User: I have an antibody Fv designed against a bacterial CdiI immunity protein domain-containing protein.

Target sequence: MAEIEALLFRHDPIGLNFEDNTDEYRSEAETIALRLPEASSVADVRRMAHEEFVRWFDAELAGPESRYTAIAQEVWRLWNSNGRST

Starting design: VH: EVQLVESGGGVVQPGRSLRLSCAASGFTFSDSNMHWVRQAPGKGPEWVAVIWGGVDFTHSADSVKGRFTISRDNSFNTLYLQMNSLGPEDTAVYYCARLAQGRYLRYTGGAGNFWGQGTLVTVSS VL: QSVLTQPPSVSGAPGQRVTISCTGSSSNLVLVLPVHWYQQLPGRAPKLLIFDNNYRVSGVPDRFSGSKSGTSASLAITGLQTEDEAYYYCQSFDLSTRADVFGGGTKVTVL

Modelled complex:
Amino acid sequence: MAEIEALLFRHDPIGLNFEDNTDEYRSEAETIALRLPEASSVADVRRMAHEEFVRWFDAELAGPESRYTAIAQEVWRLWNSNGRST
Amino acid sequence: EVQLVESGGGVVQPGRSLRLSCAASGFTFSDSNMHWVRQAPGKGPEWVAVIWGGVDFTHSADSVKGRFTISRDNSFNTLYLQMNSLGPEDTAVYYCARLAQGRYLRYTGGAGNFWGQGTLVTVSS
Amino acid sequence: QSVLTQPPSVSGAPGQRVTISCTGSSSNLVLVLPVHWYQQLPGRAPKLLIFDNNYRVSGVPDRFSGSKSGTSASLAITGLQTEDEAYYYCQSFDLSTRADVFGGGTKVTVL
């Protein structure tokens, strides 16, 4: 969870990283993490990440699903490297 | 200036249906997630439903699931709530709201959170 | 039972400090996310006062402040004024239901 929050902050898909606001994407990290057990591919993670950014920022700011491709790759890798016991 | 104006409230008998409307202006309605929140007399607000902008998604509270349907018409900047099988527990003021949340509010000073004046629905036998 | 629990009322004399608690259920899925606070004057819709735990909406006096620790959040009003008499609600997102939730509300009475 904290790892997802940190990678979202590093990627900064909305452009709100001002260095000291490291919890900027905590809500998105929490709701993405809740959905990860349902994911079966990186494409699922990309769709989920995009949807959660629409939830918290509305579609205007979240942008297209393709913006979340690199995020999805990192999240999927993280999820599989930590196991799927949770 | 942002405006949300609800209409369609009134007194109805139990078991009947009612449709609420919310006219929106002053912001990009089609890209905004929109909510219905209700408040029974003397009680705190209760979230009812959300419909997203830009992505096809709706979700509603368990207390109204299957009975209430949220929808929108982006051509007329209008949000709707179809309420079926009404009971006395549905008596409340119904608010149309934009509840933009998350850290984005930090950089806008809280802009993006606004509510209409509400419309009263009374379900009485 | 409300997912977010607030005291039904608090009171104070002008100039005093009052605090309003907002406590999540024993579930770990509430108050994990940020807490927002609303003020509601009689006959009006709720109005956002504090967002993201401790950030004031532009124009809100700094005598209003928020904090969050664990499964509990708090709104403090210092220098209490007669115009502060209102209902106050906390709000957060419930991860288990994926729904916004509000507290039952606290009436602040100025003596």
């Amino acid at each position: 969870m904290a790892e997802i929050e940190a990678l979202l902050f590093r990627h900064d898909p909305i452009g709100l990283n001002f260095e000291d606001n490291t919890d900027e994407y905590r809500s998105e990290a929490e709701t993405i993490a809740l959905r990860l057990p349902e994911a079966s591919s990186v494409a699922d993670v990309r769709r989920m990440a995009h949807e959660e950014f629409v939830r918290w920022f509305d579609a205007e700011l979240a942008g297209p699903e393709s913006r979340y491709t690199a995020i999805a790759q990192e999240v999927w890798r993280l999820w599989n490297s930590n196991g799927r016991s949770t | 200036e942002v405006q949300l104006v609800e209409s369609g409230g009134g007194v109805v008998q139990p078991g009947r249906s009612l449709r609420l409307s919310c006219a929106a202006s002053g912001f990009t309605f089609s890209d905004s997630n929109m909510h219905w929140v209700r408040q029974a007399p003397g009680k705190g607000p209760e979230w009812v439903a959300v419909i997203w902008g830009g992505v096809d998604f709706t979700h509603s509270a368990d207390s109204v699931k299957g009975r209430f349907t949220i929808s929108r018409d982006n051509s007329f900047n209008t949000l709707y709530l179809q309420m079926n099988s009404l009971g006395p527990e549905d008596t409340a003021v119904y608010y149309c709201a934009r509840l933009a949340q998350g850290r984005y509010l930090r950089y806008t000073g809280g802009a993006g959170n606004f509510w209409g004046q509400g419309t009263l629905v009374t379900v009485s036998s | 039972q409300s997912v977010l629990t607030q005291p039904p009322s608090v009171s104070g004399a002008p100039g005093q400090r009052v605090t309003i608690s907002c406590t999540g259920s024993s579930s770990n899925l509430v108050l994990v996310l940020p807490v927002h606070w609303y003020q509601q004057l009689p006959g009006r819709a709720p109005k956002l006062l504090i967002f993201d735990n401790n950030y004031r909406v532009s124009g809100v006096p700094d005598r209003f402040s928020g904090s969050k620790s664990g499964t509990s959040a708090s709104l403090a009003i210092t220098g209490l004024q007669t115009e502060d008499e209102a209902y106050y609600y906390c709000q957060s997102f419930d991860l288990s239901t994926r729904a916004d939730v509000f507290g039952g509300g606290t009436k602040v009475t100025v003596l």

How does the design sit on its target?

Advisor: It covers a mostly helical surface. Heavy W52 and V55 rest against target V54, while heavy D31, N33 and R98 make polar contacts around target D58 and A59. The rest of CDR-H3 reaches target L16, F57 and L61 and the acidic D23 and E24. The light chain lies along the target helix bearing E30 and L34, with light L33 and F93 meeting target W56.

Binder residues are marked heavy or light and numbered sequentially along each chain, without an antibody numbering scheme. All structures and binding changes here are predictions, not measurements.

User: The first round is heavy V55N, replacing a valine that leans on target V54. Would predicted binding suffer?

Advisor: Yes, it is predicted to suffer badly, so the start remains the current lead. No reliable pose emerges, but a polar amide is probably a poor partner for the target's nonpolar valine.

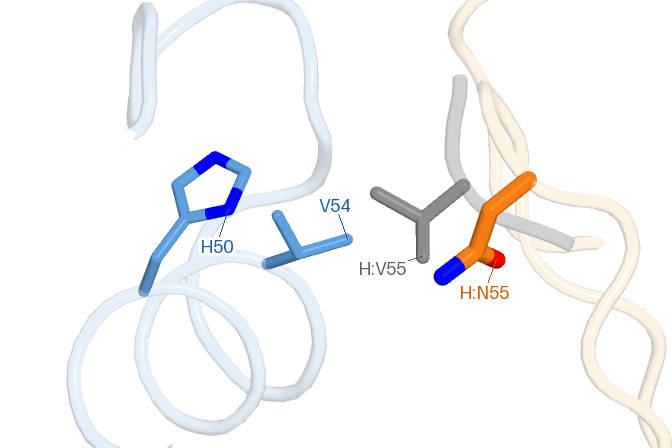
Heavy V55N is shown near target H50 and V54, with the old side chain gray, the new one orange and target residues blue. These views use one predicted model apiece and draw its polar contacts as dashes; some don't hold up in repeat predictions, and the text doesn't count them.

User: Next come heavy S32R and light F93N. The serine grazes target D58, and the phenylalanine lies against target R55 and W56. Does this variant show enhanced predicted affinity?

Advisor: No, predicted affinity is greatly diminished, and the pose is uncertain. Losing the ring beside target W56 or crowding in an arginine could each be responsible.

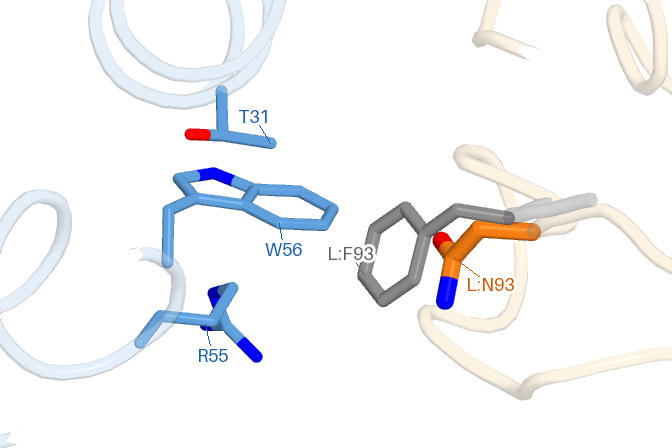
Light F93N is overlaid on the earlier design's pose, beside target T31, R55 and W56.

User: Take heavy G53K, R103E and Y104F with light R98K. Heavy G53 skims target V54 and A59, heavy R103 bonds to target D23 and touches E24, and heavy Y104 covers target F57 and L61. Light R98 touches target L34 and pairs with E38, near the target's positive R35 and R55. Is the binder expected to attach better?

Advisor: No, it is expected to attach far less well. Without a dependable pose the cause is unclear, though a glutamate facing target D23 and E24 could well be repelled.

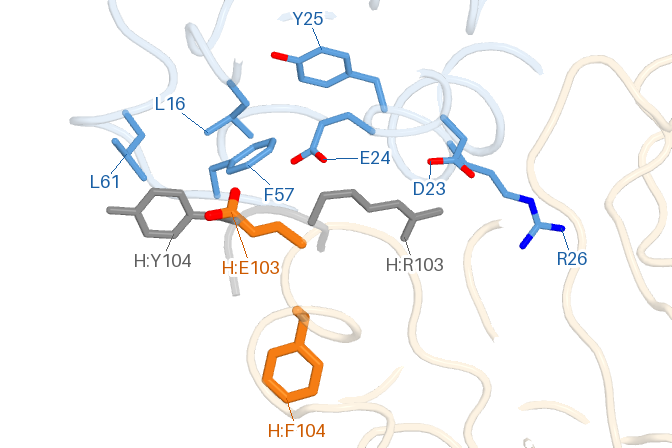
Heavy R103E and Y104F appear with target D23, E24, F57 and L61.

User: Heavy N33 hydrogen-bonds to target D58 and the V54 backbone. Heavy Y107 touches target L16 and F18 and hydrogen-bonds to E24. What do heavy N33H and Y107I together do to modelled binding?

Advisor: They weaken it in the model. The new side chains cannot be placed with confidence, but either change may sacrifice hydrogen bonds.

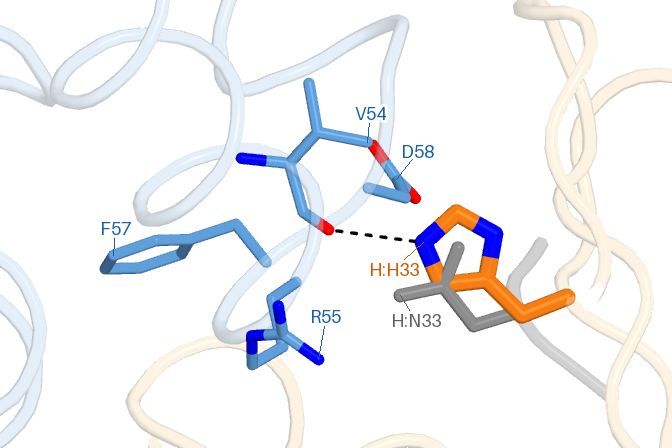
Heavy N33H is drawn among target V54, R55, F57 and D58.

User: Suppose heavy Y104D and R106Y are combined with light F93E and L95Y. In that order, the old residues meet target F57 and L61, salt-bridge to D23, cover R55 and W56, and touch L34. Would predicted binding suffer?

Advisor: Yes, the predicted loss is large, with no trustworthy pose. Putting carboxylates where aromatic rings cover hydrophobic surface is a plausible cause, although no change is tested alone.

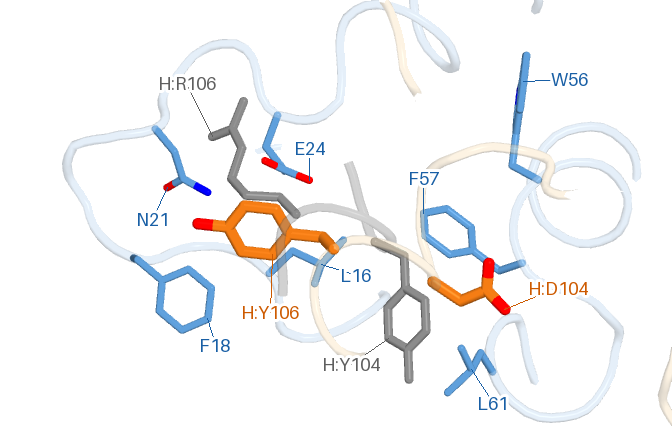
Heavy Y104D and R106Y appear near target L16, E24, F57 and L61.

User: Heavy R98S removes an arginine that salt-bridges to target D58. Is computed affinity enhanced over the current lead?

Advisor: No, computed affinity is comparable, and the start stays. Serine makes no lasting target contact, and hydrogen bonds from heavy D31 to target A59 and heavy N33 to target D58 disappear. The contacts don't explain why this costs so little.

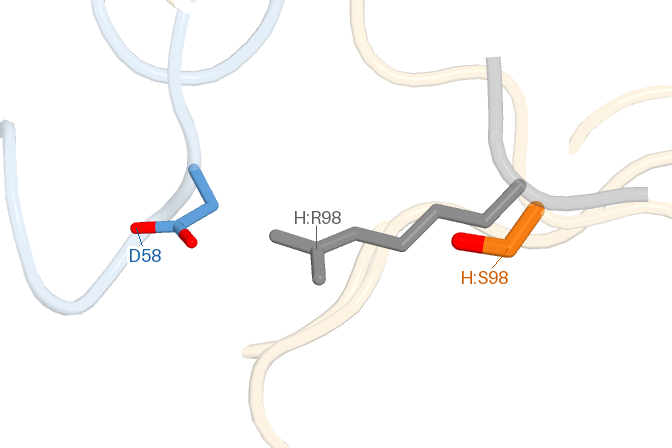
Heavy R98S is shown with target D58.

User: Heavy Y104R replaces the tyrosine lying on target F57 and L61. Does the modelled binder attach better afterward?

Advisor: Yes, it is predicted to attach better and becomes the current lead. Arginine keeps both contacts and adds a salt bridge to target D58. Its long stem probably stands in for the ring while its charged tip suits the acidic neighbor.

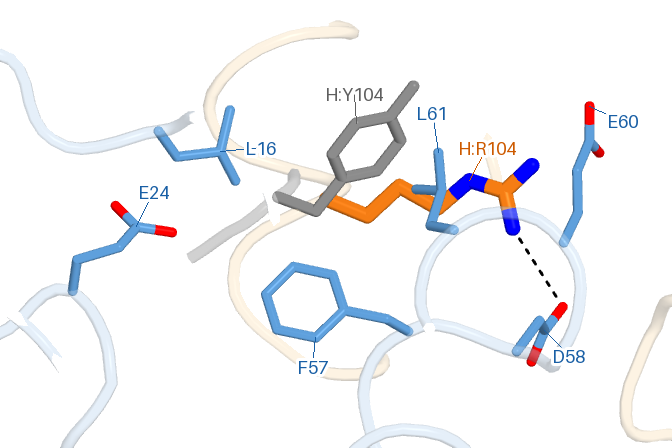
Heavy Y104R sits beside target F57, D58, E60 and L61.

User: Now consider heavy Q101N, R104Y and Y107L with light L33D. Heavy Q101 touches target W56, and heavy R104 has the contacts just described. Heavy Y107 meets target L16, F18, N21 and E24, while light L33 meets target S27, E30 and W56. What does this do to predicted binding?

Advisor: It weakens predicted binding, so the current lead stands. Heavy N101 still touches target W56, heavy L107 meets target L16 and F57, and light D33 trades its packing for a salt bridge to target R55. Heavy Y104 hydrogen-bonds to target E60 but lacks the bridge to D58. Undoing the previous gain probably contributes.

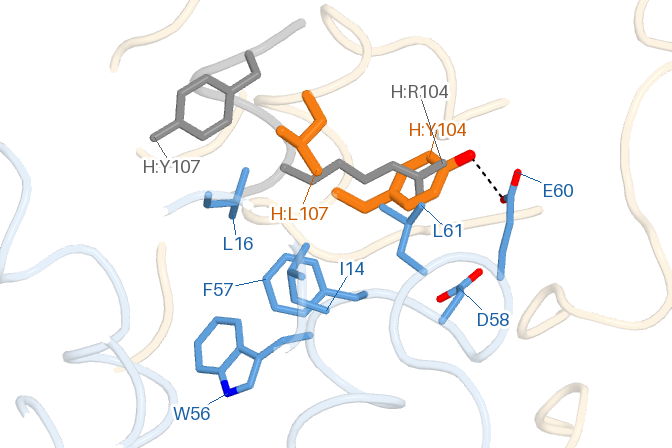
Heavy R104Y and Y107L are drawn with target L16, F57, D58, E60 and L61.

User: Heavy W52 spans target E51, V54 and R55, and light R98 pairs with target E38 close to R35. If heavy W52L and light R98Q were made, would modelled binding suffer?

Advisor: No, it is actually predicted to improve, and both changes join the current lead. Heavy L52 keeps target V54 and R55, light Q98 touches target L34, and heavy F57 now reaches target R55. A smaller hydrophobe may let its neighbors settle closer, and glutamine may ease repulsion from target R35, but their contributions cannot be separated.

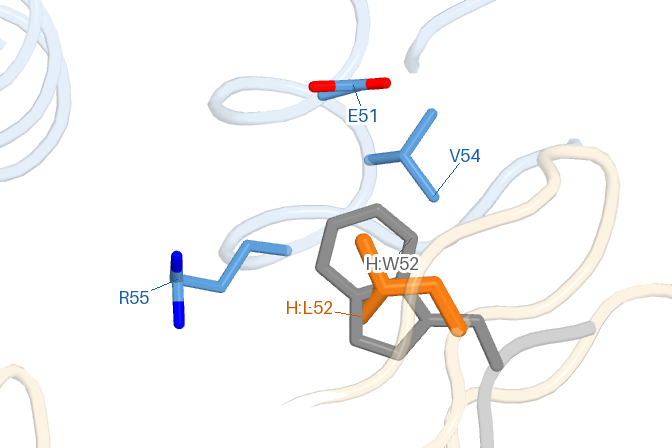
Heavy W52L faces target E51, V54 and R55.

User: Light L33H alters the leucine against target S27, E30 and W56. Does it show enhanced predicted affinity?

Advisor: No, the prediction is comparable, and leucine stays. Histidine keeps target S27 and hydrogen-bonds to E30 but leaves W56. The polar gain may offset the lost packing.

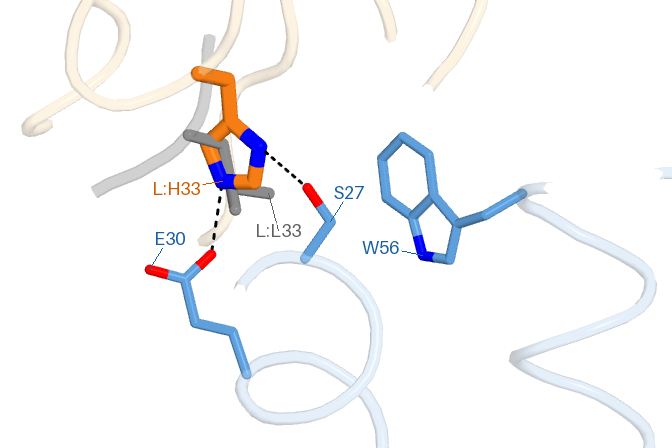
Light L33H appears with target S27, E30 and W56.

User: Heavy R103 bonds to the backbone of target D23 and E24, salt-bridges to D23 and touches the target's E24 and F57. After heavy R103N, is the binder expected to attach better?

Advisor: No, it is expected to attach about as before, so arginine remains. Asparagine touches target E24 and hydrogen-bonds to its backbone and side chain, suggesting that a neutral polar residue can suffice here.

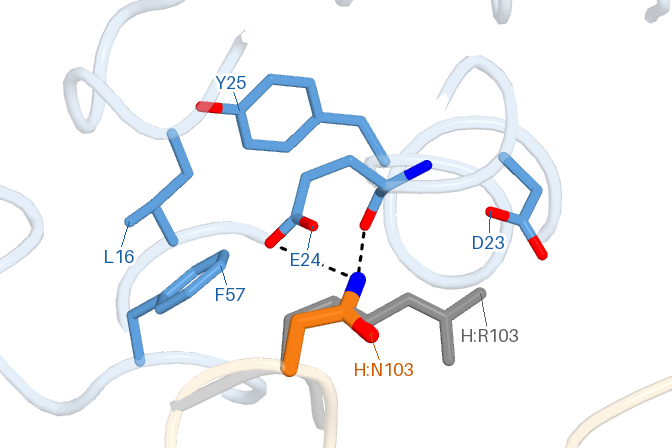
Heavy R103N is shown near target D23, E24 and F57.

User: This round combines heavy T58K, Q101S and G110D with light V57A. Only heavy Q101 has a consistent target contact, with W56. What happens to computed binding?

Advisor: Computed binding strengthens, and all four changes enter the current lead. Serine still touches target W56, the others make no stable contact, and heavy R103 loses its salt bridge to target D23. These contacts don't account for the gain.

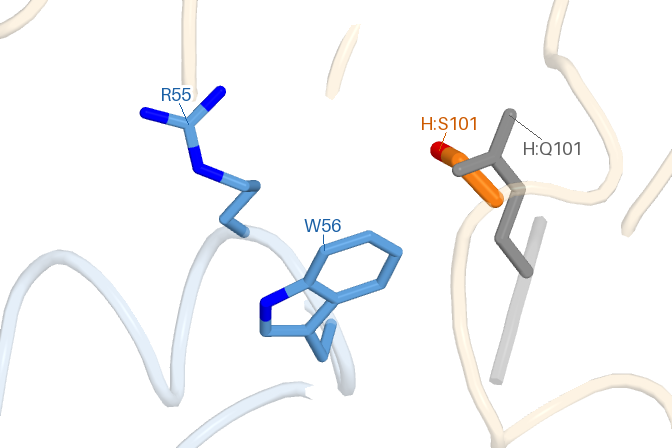
Heavy Q101S is drawn beside target R55 and W56.

User: Light L95 now rests on target E30. If light L95I were made, would predicted binding suffer?

Advisor: No, it is predicted to hold steady, and the change is not kept. Isoleucine also rests on target E30, so these similar hydrophobes seem interchangeable here.

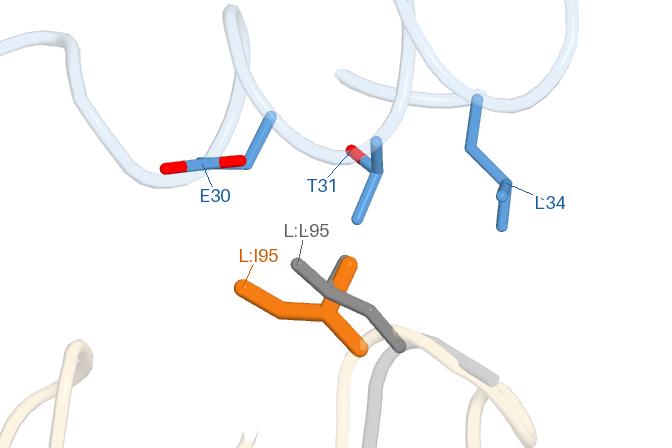
Light L95I lies alongside target E30, T31 and L34.

User: Heavy V55 contacts target E51 and V54, while heavy D56 only brushes target E51. Do heavy V55W and D56E enhance computed affinity?

Advisor: No, computed affinity is sharply diminished. Tryptophan meets target H50 in place of the valine's partners, and glutamate finds no regular contact. Alongside heavy V55N, this suggests that the site prefers a compact hydrophobe, though heavy D56E may share the blame.

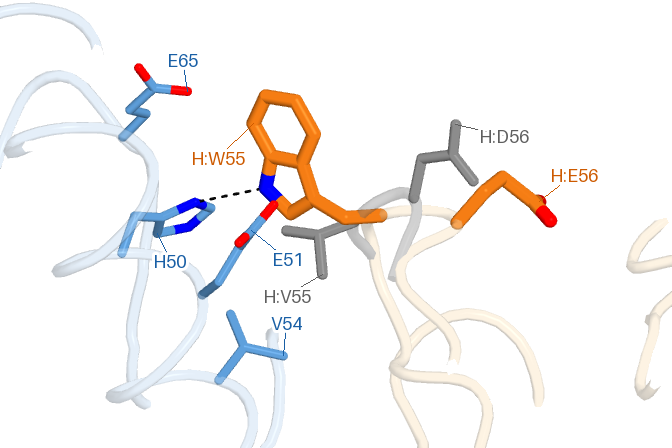
Heavy V55W and D56E appear with target H50, E51, V54 and E65.

User: Heavy G53N adds a side chain where glycine just reaches target V54 and A59. Does the modelled binder attach better?

Advisor: No, it is modelled to attach less well. Asparagine hydrogen-bonds to target D58 and the A59 backbone, but heavy D31 loses its backbone bond to target A59. The added bulk may disturb a close fit worth more than the new bonds.

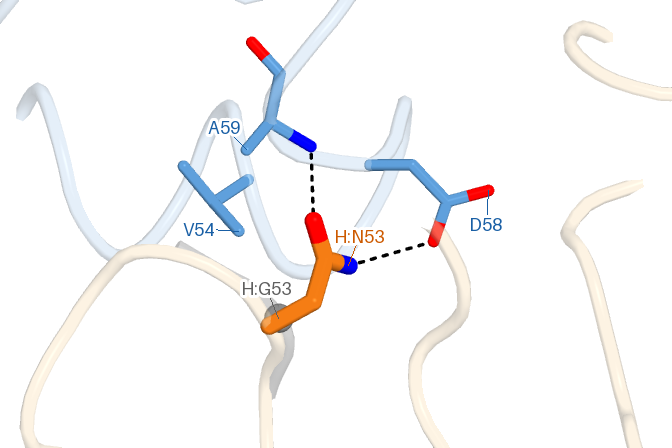
Heavy G53N sits among target V54, D58 and A59.

User: Heavy L52D replaces the leucine on target V54 and R55. What does it do to predicted binding?

Advisor: It greatly weakens predicted binding. Aspartate keeps only target V54, and heavy V55 loses target E51 and V54. Despite the nearby target R55, this spot appears to need nonpolar surface, which both leucine and tryptophan supply.

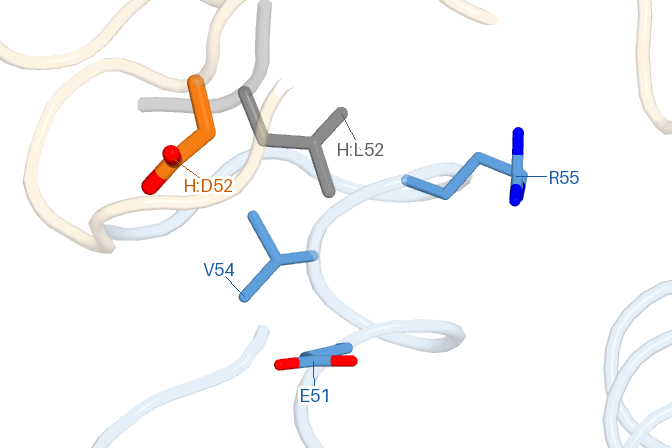
Heavy L52D is shown against target E51, V54 and R55.

User: Consider heavy N33P, F57Y and Y107L with light L33Y. Heavy N33 hydrogen-bonds to target D58 and the backbone of V54 and R55. Heavy F57 touches target E51 and R55, heavy Y107 touches target L16, and light L33 meets target S27, E30 and W56. Would modelled binding suffer?

Advisor: Yes, modelled binding would suffer severely. Heavy Y57 and light Y33 gain hydrogen bonds to target R55 and E30 respectively, and heavy L107 touches target L16 and L61. Heavy P33 still touches target D58 but loses the asparagine's hydrogen bonds. Proline cannot donate any, making it a likely but unproven cause.

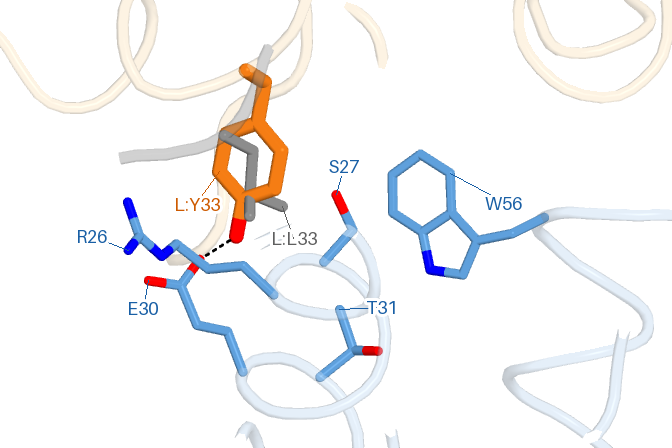
Light L33Y is drawn with target S27, E30, T31 and W56.

User: Which design comes out best overall?

Advisor: The best carries heavy W52L, T58K, Q101S, Y104R and G110D with light V57A and R98Q. It is predicted to bind far better than the start, with moderate confidence in its modelled interface.

Final design: VH: EVQLVESGGGVVQPGRSLRLSCAASGFTFSDSNMHWVRQAPGKGPEWVAVILGGVDFKHSADSVKGRFTISRDNSFNTLYLQMNSLGPEDTAVYYCARLASGRRLRYTGDAGNFWGQGTLVTVSS VL: QSVLTQPPSVSGAPGQRVTISCTGSSSNLVLVLPVHWYQQLPGRAPKLLIFDNNYRASGVPDRFSGSKSGTSASLAITGLQTEDEAYYYCQSFDLSTQADVFGGGTKVTVL

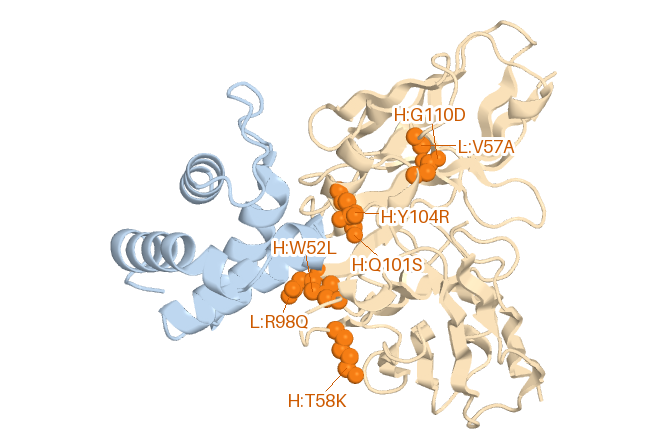
The whole final complex shows the target in pale blue and the binder in pale orange, with side chains that differ from the start as orange spheres.

User: What does this target want from a binder?

Advisor: The predictions favor nonpolar cover over target V54, R55 and W56, supplied by heavy L52, V55 and F57 and light L33 and F93. Beside that patch, they favor a close polar fit around target D58 and A59, with asparagine at heavy 33 and glycine at heavy 53.

Arginine is preferred to tyrosine at heavy 104, although the final model retains only its packing against target L61, so the salt bridge is an uncertain explanation. Near target E24, heavy 103 accepts arginine or asparagine. Light 33 also tolerates histidine, and light 95 isoleucine.

Single changes argue against aspartate at heavy 52 and asparagine at heavy 53 or 55. Combined changes warn, less firmly, against bulk at heavy 55, acids at heavy 103 or 104, and replacing heavy N33, heavy Y107 or light F93. Overall, the predictions favor preserving the snug hydrophobic fit and its bordering hydrogen bonds over adding polar contacts at their expense.